# Changing a minibinder against endonuclease YncB

The starting design was a 74-residue helical minibinder, modelled with its second and third helices against endonuclease YncB, a thermonuclease-family protein from Bacteroidia.

Target sequence: MKWLSIILMAFLLNAESFDAKVIRVADGDTITVQDSKNKQIRVRLEGIDCPEIGQPFGNAARQYTASYCMGKTVKIEKVGEDQYGRTLAIVWAGDVNVNKALLKAGLAWHYRGNRDQSLANLEREARNTRKGLWRDNEPVAPWDWRRKNR

Starting design: DKELARELYKDAKKLYKSVKKNDEDDEEENAKDFRKISDKFSDKDTYLVLFLNAISEKDGKKFKKVMKEVLKEQ

Predicted structure:
């Protein structure tokens, strides 16, 4: 009895995930996918903030995300929507959690409004081992870059 | 290690020249080719990310600096 309820609950949670083909990578943390009904969905990688295009490592972050995702079918694990209609998600390229891969590679910051301690730990590890953008002694966060380059 | 670093440099330089000549019309193919190069390394993309940054900024001095660093650490 209770394990049937647990199985049903797990199934309903999995129903918020869907497969979609990546048709555009706008930057390291933003992609556009096309679902099975040919609907285009803008997806924001939850919990991270990649350098902006034109910012140091911004184009590297875009190409890194594209190397996993572009033209491929990925799993979109939806965690919410923002006020601009973007799907907030964890993106899976096969077994690779792309959100976490960007943090591990030093191509993303843990977003300050996100409470996931596992993401904070991955950012800290990348800083401590001087991965990617963390090789710079004075790296500029994307939110500070946006303010400086208005 | 040194041989692998030289292979990465050779392949990345060849790909960089190809991308520059074709003007990114094949963005999907280029992304797959960069991934194929990176899969030759076991150290979790550390040098791939640095090469991608130098190539995407079209910075030949930075590219050479990364290559010197890779060879130095091997």
């Amino acid at each position: 009895m209770k394990w049937l309820s647990i199985i049903l609950m797990a199934f309903l949670l999995n129903a918020e995930s869907f497969d979609a083909k990546v048709i555009r990578v706008a930057d390291g943390d933003t992609i556009t996918v096309q679902d099975s009904k040919n609907k285009q969905i803008r997806v924001r990688l939850e919990g991270i903030d990649c350098p902006e295009i034109g910012q140091p490592f911004g184009n590297a972050a875009r190409q890194y995300t594209a190397s996993y995702c572009m033209g491929k079918t990925v799993k979109i694990e939806k965690v919410g929507e923002d006020q601009y209609g973007r799907t907030l998600a964890i993106v899976w390229a096969g077994d690779v959690n792309v959100n976490k891969a960007l943090l591990k590679a030093g191509l993303a910051w843990h977003y300050r409004g996100n409470r996931d301690q596992s993401l904070a730990n991955l950012e800290r590890e990348a800083r401590n081992t001087r991965k990617g953008l963390w090789r710079d002694n004075e790296p500029v966060a994307p939110w500070d870059w946006r303010r400086k380059n208005r | 290690d040194k041989e692998l670093a030289r292979e990465l440099y050779k392949d990345a330089k060849k790909l960089y020249k190809s991308v520059k000549k074709n003007d990114e019309d094949d963005e999907e193919e280029n992304a797959k080719d960069f991934r194929k190069i990176s899969d030759k390394f076991s150290d979790k993309d550390t040098y791939l990310v640095l090469f991608l940054n130098a190539i995407s900024e079209k910075d030949g001095k930075k590219f050479k600096k990364v290559m010197k660093e890779v060879l130095k650490e091997q």

On binder helix 2, E28 and A31 rested against the target's M70, G71 and A66, while R35 hydrogen-bonded to S67 and Y68. Helix 3 laid V49, L50, L52 and N53 over a largely nonpolar target patch including F57, A60 and L107. Binder E69, on helix 4, formed a salt bridge with target R135.

All structures and outcomes here come from computation, and no affinity was measured. Each round altered the current lead, the best design up to that point, and was compared with it.

## Round 1

Changing A to N at position 31, N to D at position 53 and E to K at position 69 gave a poorer predicted binder. The variant could not be placed reliably on the target. All three residues had been at the interface, and K69 would put a positive charge near target R135, but no single change can be blamed.

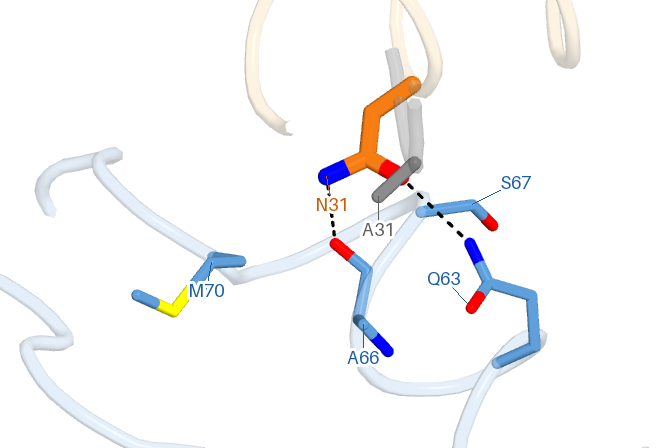
A to N at position 31 near target Q63, A66, S67 and M70, with the old side chain gray, the new one orange and target residues blue. Here and below, any dashes link polar atoms that lie close in one sampled model; the description keeps to bonds found in a majority of the models.

## Round 2

With F to H at position 41, the design ranked far higher and became the current lead. Neither side chain at this loop position touched the target steadily. Elsewhere, binder L52 reached target Q63 and binder N53 reached A60, while binder E28 left G71. The more polar ring may have acted indirectly, through how the helices sat.

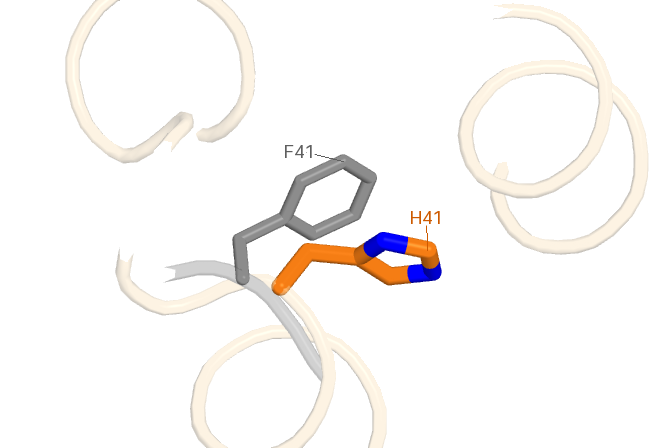
F to H at position 41, with no target residue close enough to draw.

## Round 3

Replacing N with F at position 53 made a much poorer predicted binder. On helix 3, N53 had touched target F57 and A60 and hydrogen-bonded to the F57 backbone. Phenylalanine cannot make that bond, but with no dependable model of the complex, the cause stayed uncertain.

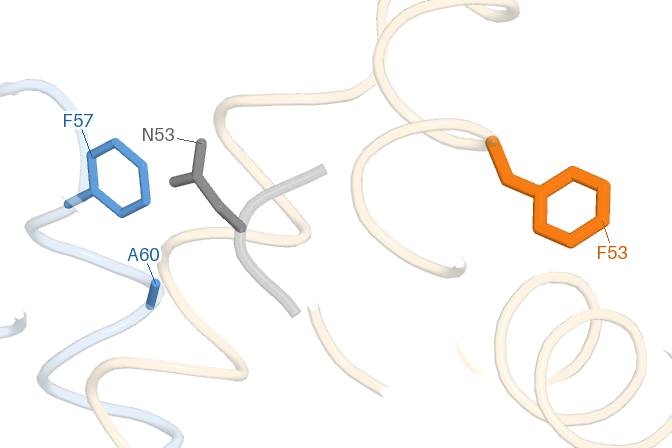
N to F at position 53 near target F57 and A60, with the variant laid onto the earlier design's pose.

## Round 4

R to E at position 35 ranked far lower. The arginine had extended from helix 2 to lie against target S67 and Y68 and hydrogen-bond to both. Glutamate is shorter, oppositely charged and unable to donate those bonds, which may explain why no clear binding arrangement emerged.

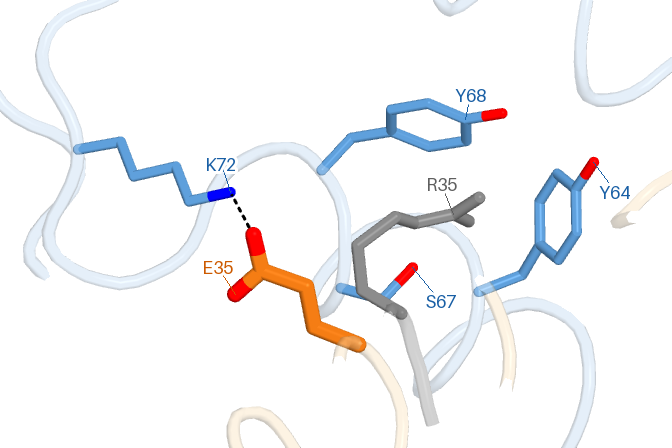
R to E at position 35 near target Y64, S67, Y68 and K72.

## Round 5

The variant with L to I at position 50 ranked lower. Leucine on helix 3 had touched both F57 and R135 of the target, whereas isoleucine kept only R135. Isoleucine branches closer to the backbone, and in this design its shape apparently left the F57 ring less well covered.

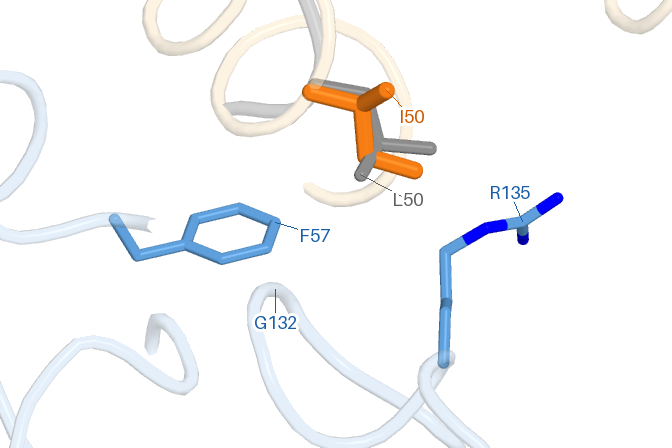
L to I at position 50 near target F57, G132 and R135.

## Round 6

Changing V to L at position 49 produced a much poorer predicted binder. Valine had nestled against target L107, while leucine met Y64 and A105 instead. Both are hydrophobic, so the longer side chain probably fitted this spot beneath helix 3 less well.

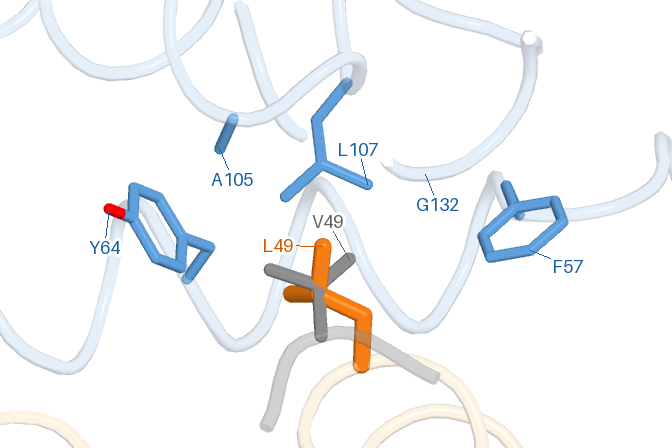
V to L at position 49 near target F57, Y64, A105, L107 and G132.

## Round 7

D to F at position 26 ranked higher and was carried forward. It replaced a negative charge with an aromatic ring in the loop before helix 2. Neither residue held a consistent contact with the target in this comparison, so the contacts left the gain unexplained.

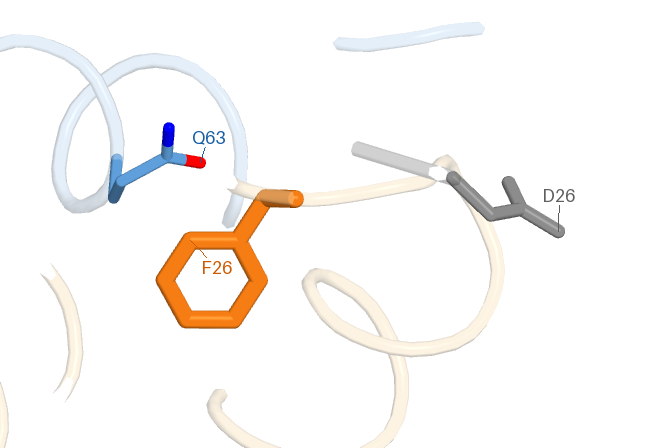
D to F at position 26 near target Q63, with the old binder laid onto the new pose.

## Round 8

Together, N to H at position 30, D to A at position 45 and N to E at position 53 ranked lower. Position 30 stayed off the interface. A45 gave up the salt bridge that D45 made with target K131 in the current lead. E53 kept target F57 and A60 and added a hydrogen bond to the F57 backbone. The separate effects could not be untangled.

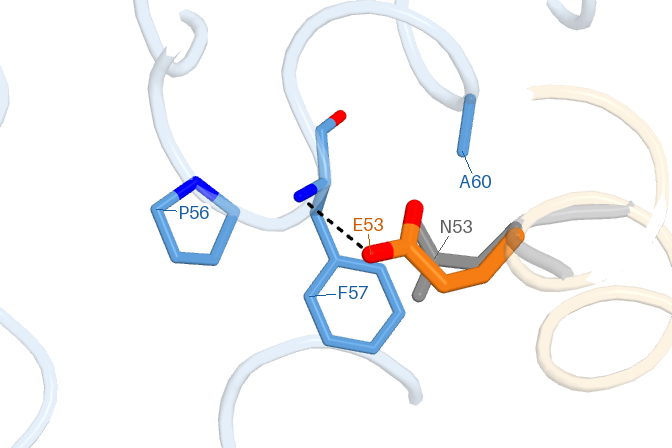
N to E at position 53 near target P56, F57 and A60.

## Round 9

With V to A at position 49, the design was a far poorer predicted binder. Alanine still touched target L107, binder L50 gained G132, and binder N53 bonded to the target's F57 backbone. Even so, the smaller side chain probably buried less nonpolar surface. Taken with round 6, this suggested a space closely matched to valine.

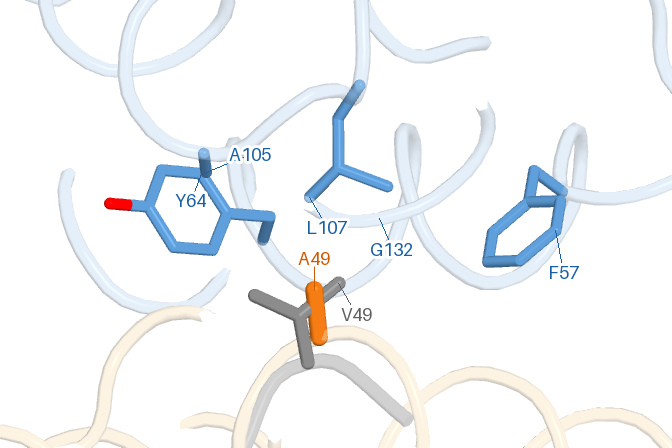
V to A at position 49 near target F57, Y64, A105, L107 and G132.

## Round 10

L to K at position 4, A to M at position 12 and N to Q at position 53 made a better predicted binder, which became the current lead. Positions 4 and 12, on helix 1, had no lasting target contact before or after. Q53 stayed against target F57 but left A60, and the backbone of binder F26 gained a hydrogen bond to target Q63. The credit belonged to the set as a whole.

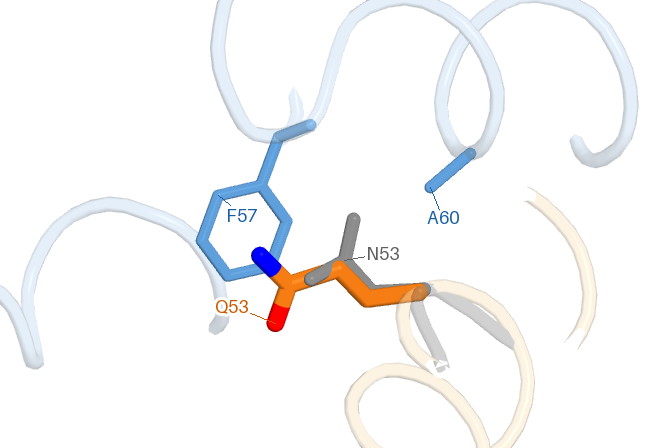
N to Q at position 53 near target F57 and A60.

## Round 11

L to I at position 50, now made on the newer lead, ranked about the same and was not kept. Unlike in round 5, isoleucine retained target F57 as well as R135, and it also reached G132. Covering F57 may therefore have mattered more than which of the two side chains did it.

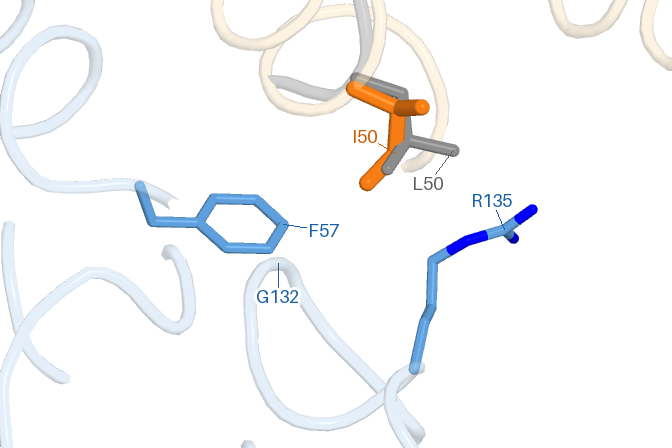
L to I at position 50 near target F57, G132 and R135.

## Round 12

Changing L to H at position 48 left the ranking essentially level, and the lead stood. This helix 3 position did not engage the target with either residue, which probably explains its tolerance. Binder V49 gained target Y64, while the bond from binder F26 to target Q63 disappeared.

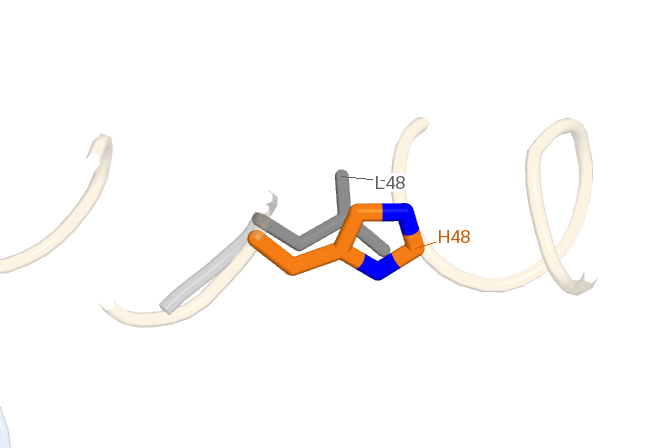
L to H at position 48, with no target residue close enough to draw.

## Round 13

Q to Y at position 53 was neither a better nor a poorer predicted binder, so Q remained. Tyrosine spread beyond target F57 to P56 and A60. Binder E27 replaced D25 as the salt-bridge partner of target R62, and the F26 bond to target Q63 was lost. An aromatic ring could evidently fit here, so bulk alone was unlikely to explain round 3.

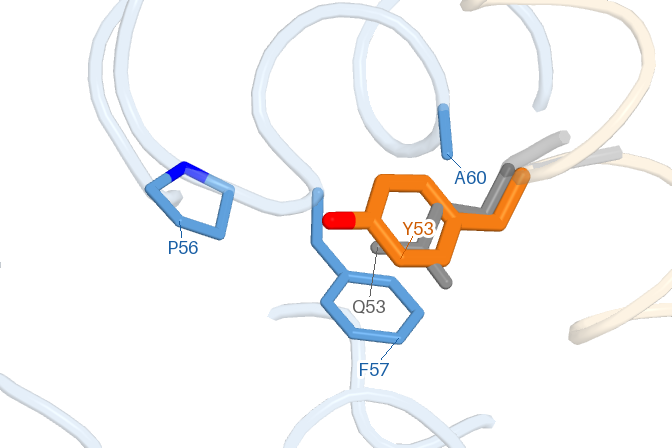
Q to Y at position 53 near target P56, F57 and A60.

## Round 14

The combination of T to S at position 46, Y to F at position 47 and V to A at position 49 ranked far lower. S46 touched target K131 without threonine's hydrogen bond, F47 newly grazed R135, and A49 remained against L107. Alanine at 49 had been costly alone in round 9, making it a likely contributor.

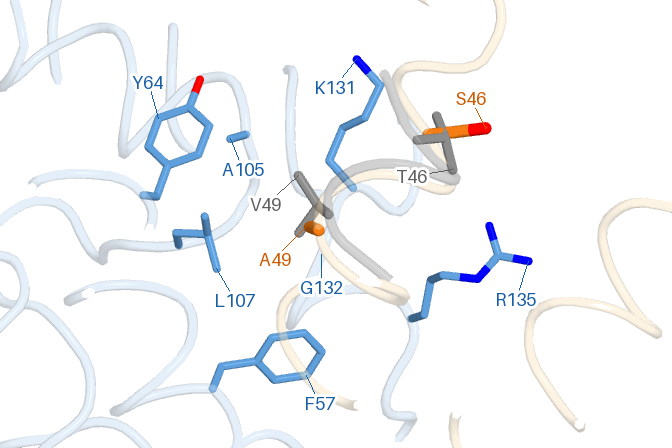
V to A at position 49 and T to S at position 46 near target F57, Y64, A105, L107, K131, G132 and R135.

## Round 15

R to N at position 35 gave a much poorer predicted binder. Arginine's bonds to target S67 and Y68 gave way to a complex that could not be modelled with confidence. Asparagine is neutral and can donate hydrogen bonds, so this and round 4 pointed to a need for arginine's reach or positive charge.

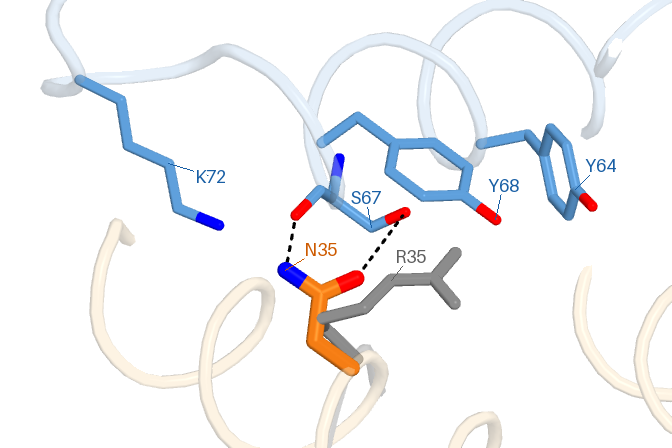
R to N at position 35 near target Y64, S67, Y68 and K72.

## Round 16

After S to N at position 56, the design ranked lower. Asparagine kept serine's contact with target N59 and added a hydrogen bond to Q63, but binder F26 lost its own bond to Q63. Binder D45 switched from target K131 to Y64, T46 settled against K131, and V49 gained Y64 as L52 lost it. The larger side chain may have nudged helix 3 into a less favorable position.

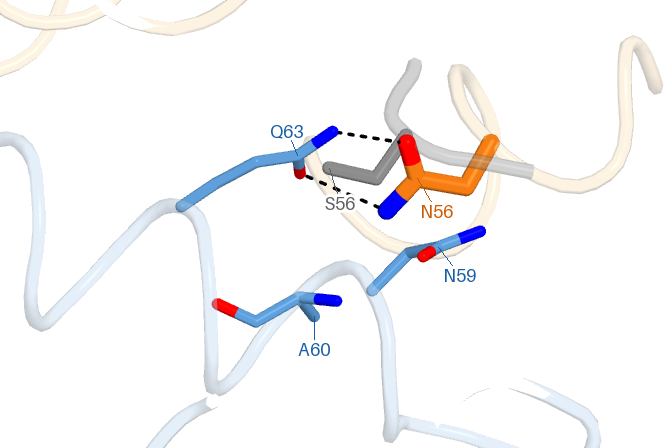
S to N at position 56 near target N59, A60 and Q63.

## Round 17

D to E at position 45 ranked about level with the current lead and was not adopted. The longer acid lost the salt bridge to target K131, and binder F26 lost its bond to target Q63. Neither interaction therefore seemed essential.

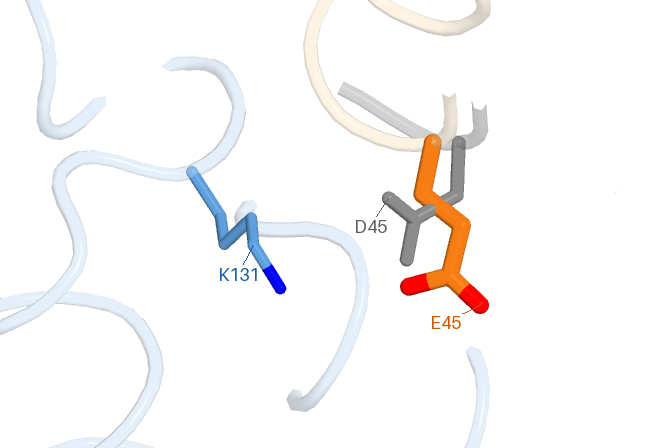
D to E at position 45 near target K131.

## Final design

The round 10 design was the best overall and a far better predicted binder than the start, with a confidently modelled interface. It carried L to K at position 4, A to M at 12, D to F at 26, F to H at 41 and N to Q at 53.

Final sequence: DKEKARELYKDMKKLYKSVKKNDEDFEEENAKDFRKISDKHSDKDTYLVLFLQAISEKDGKKFKKVMKEVLKEQ

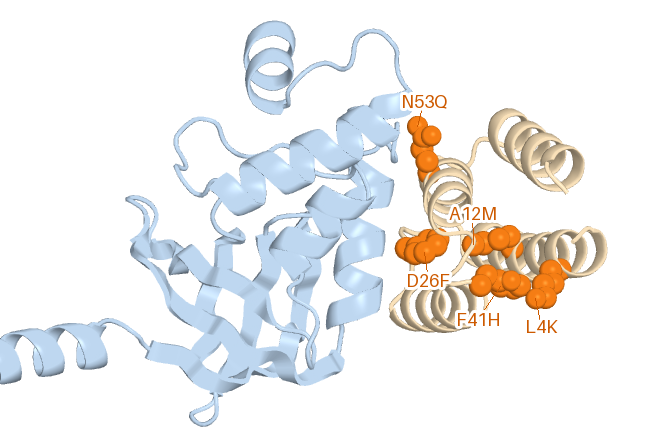
The final complex, with the target pale blue, the binder pale orange and side chains that differ from the start as orange spheres.

## What the target wants from a binder

The predictions favor a long, positive hydrogen-bond donor at binder position 35, where arginine meets target S67 and Y68, and valine at 49 against target L107. They also favor a hydrophobic side chain at 50 that covers target F57, and a small serine at 56 beside N59. At 53, glutamine and tyrosine served equally well against F57. Away from the core, they favor histidine at 41 and phenylalanine at 26, for reasons that remained unclear.

The predictions argue against shortening R35, enlarging or shrinking V49, asparagine at 56 and phenylalanine at 53. Positions 45 and 48 each tolerated a change, and added contacts alone did not ensure a better predicted binder.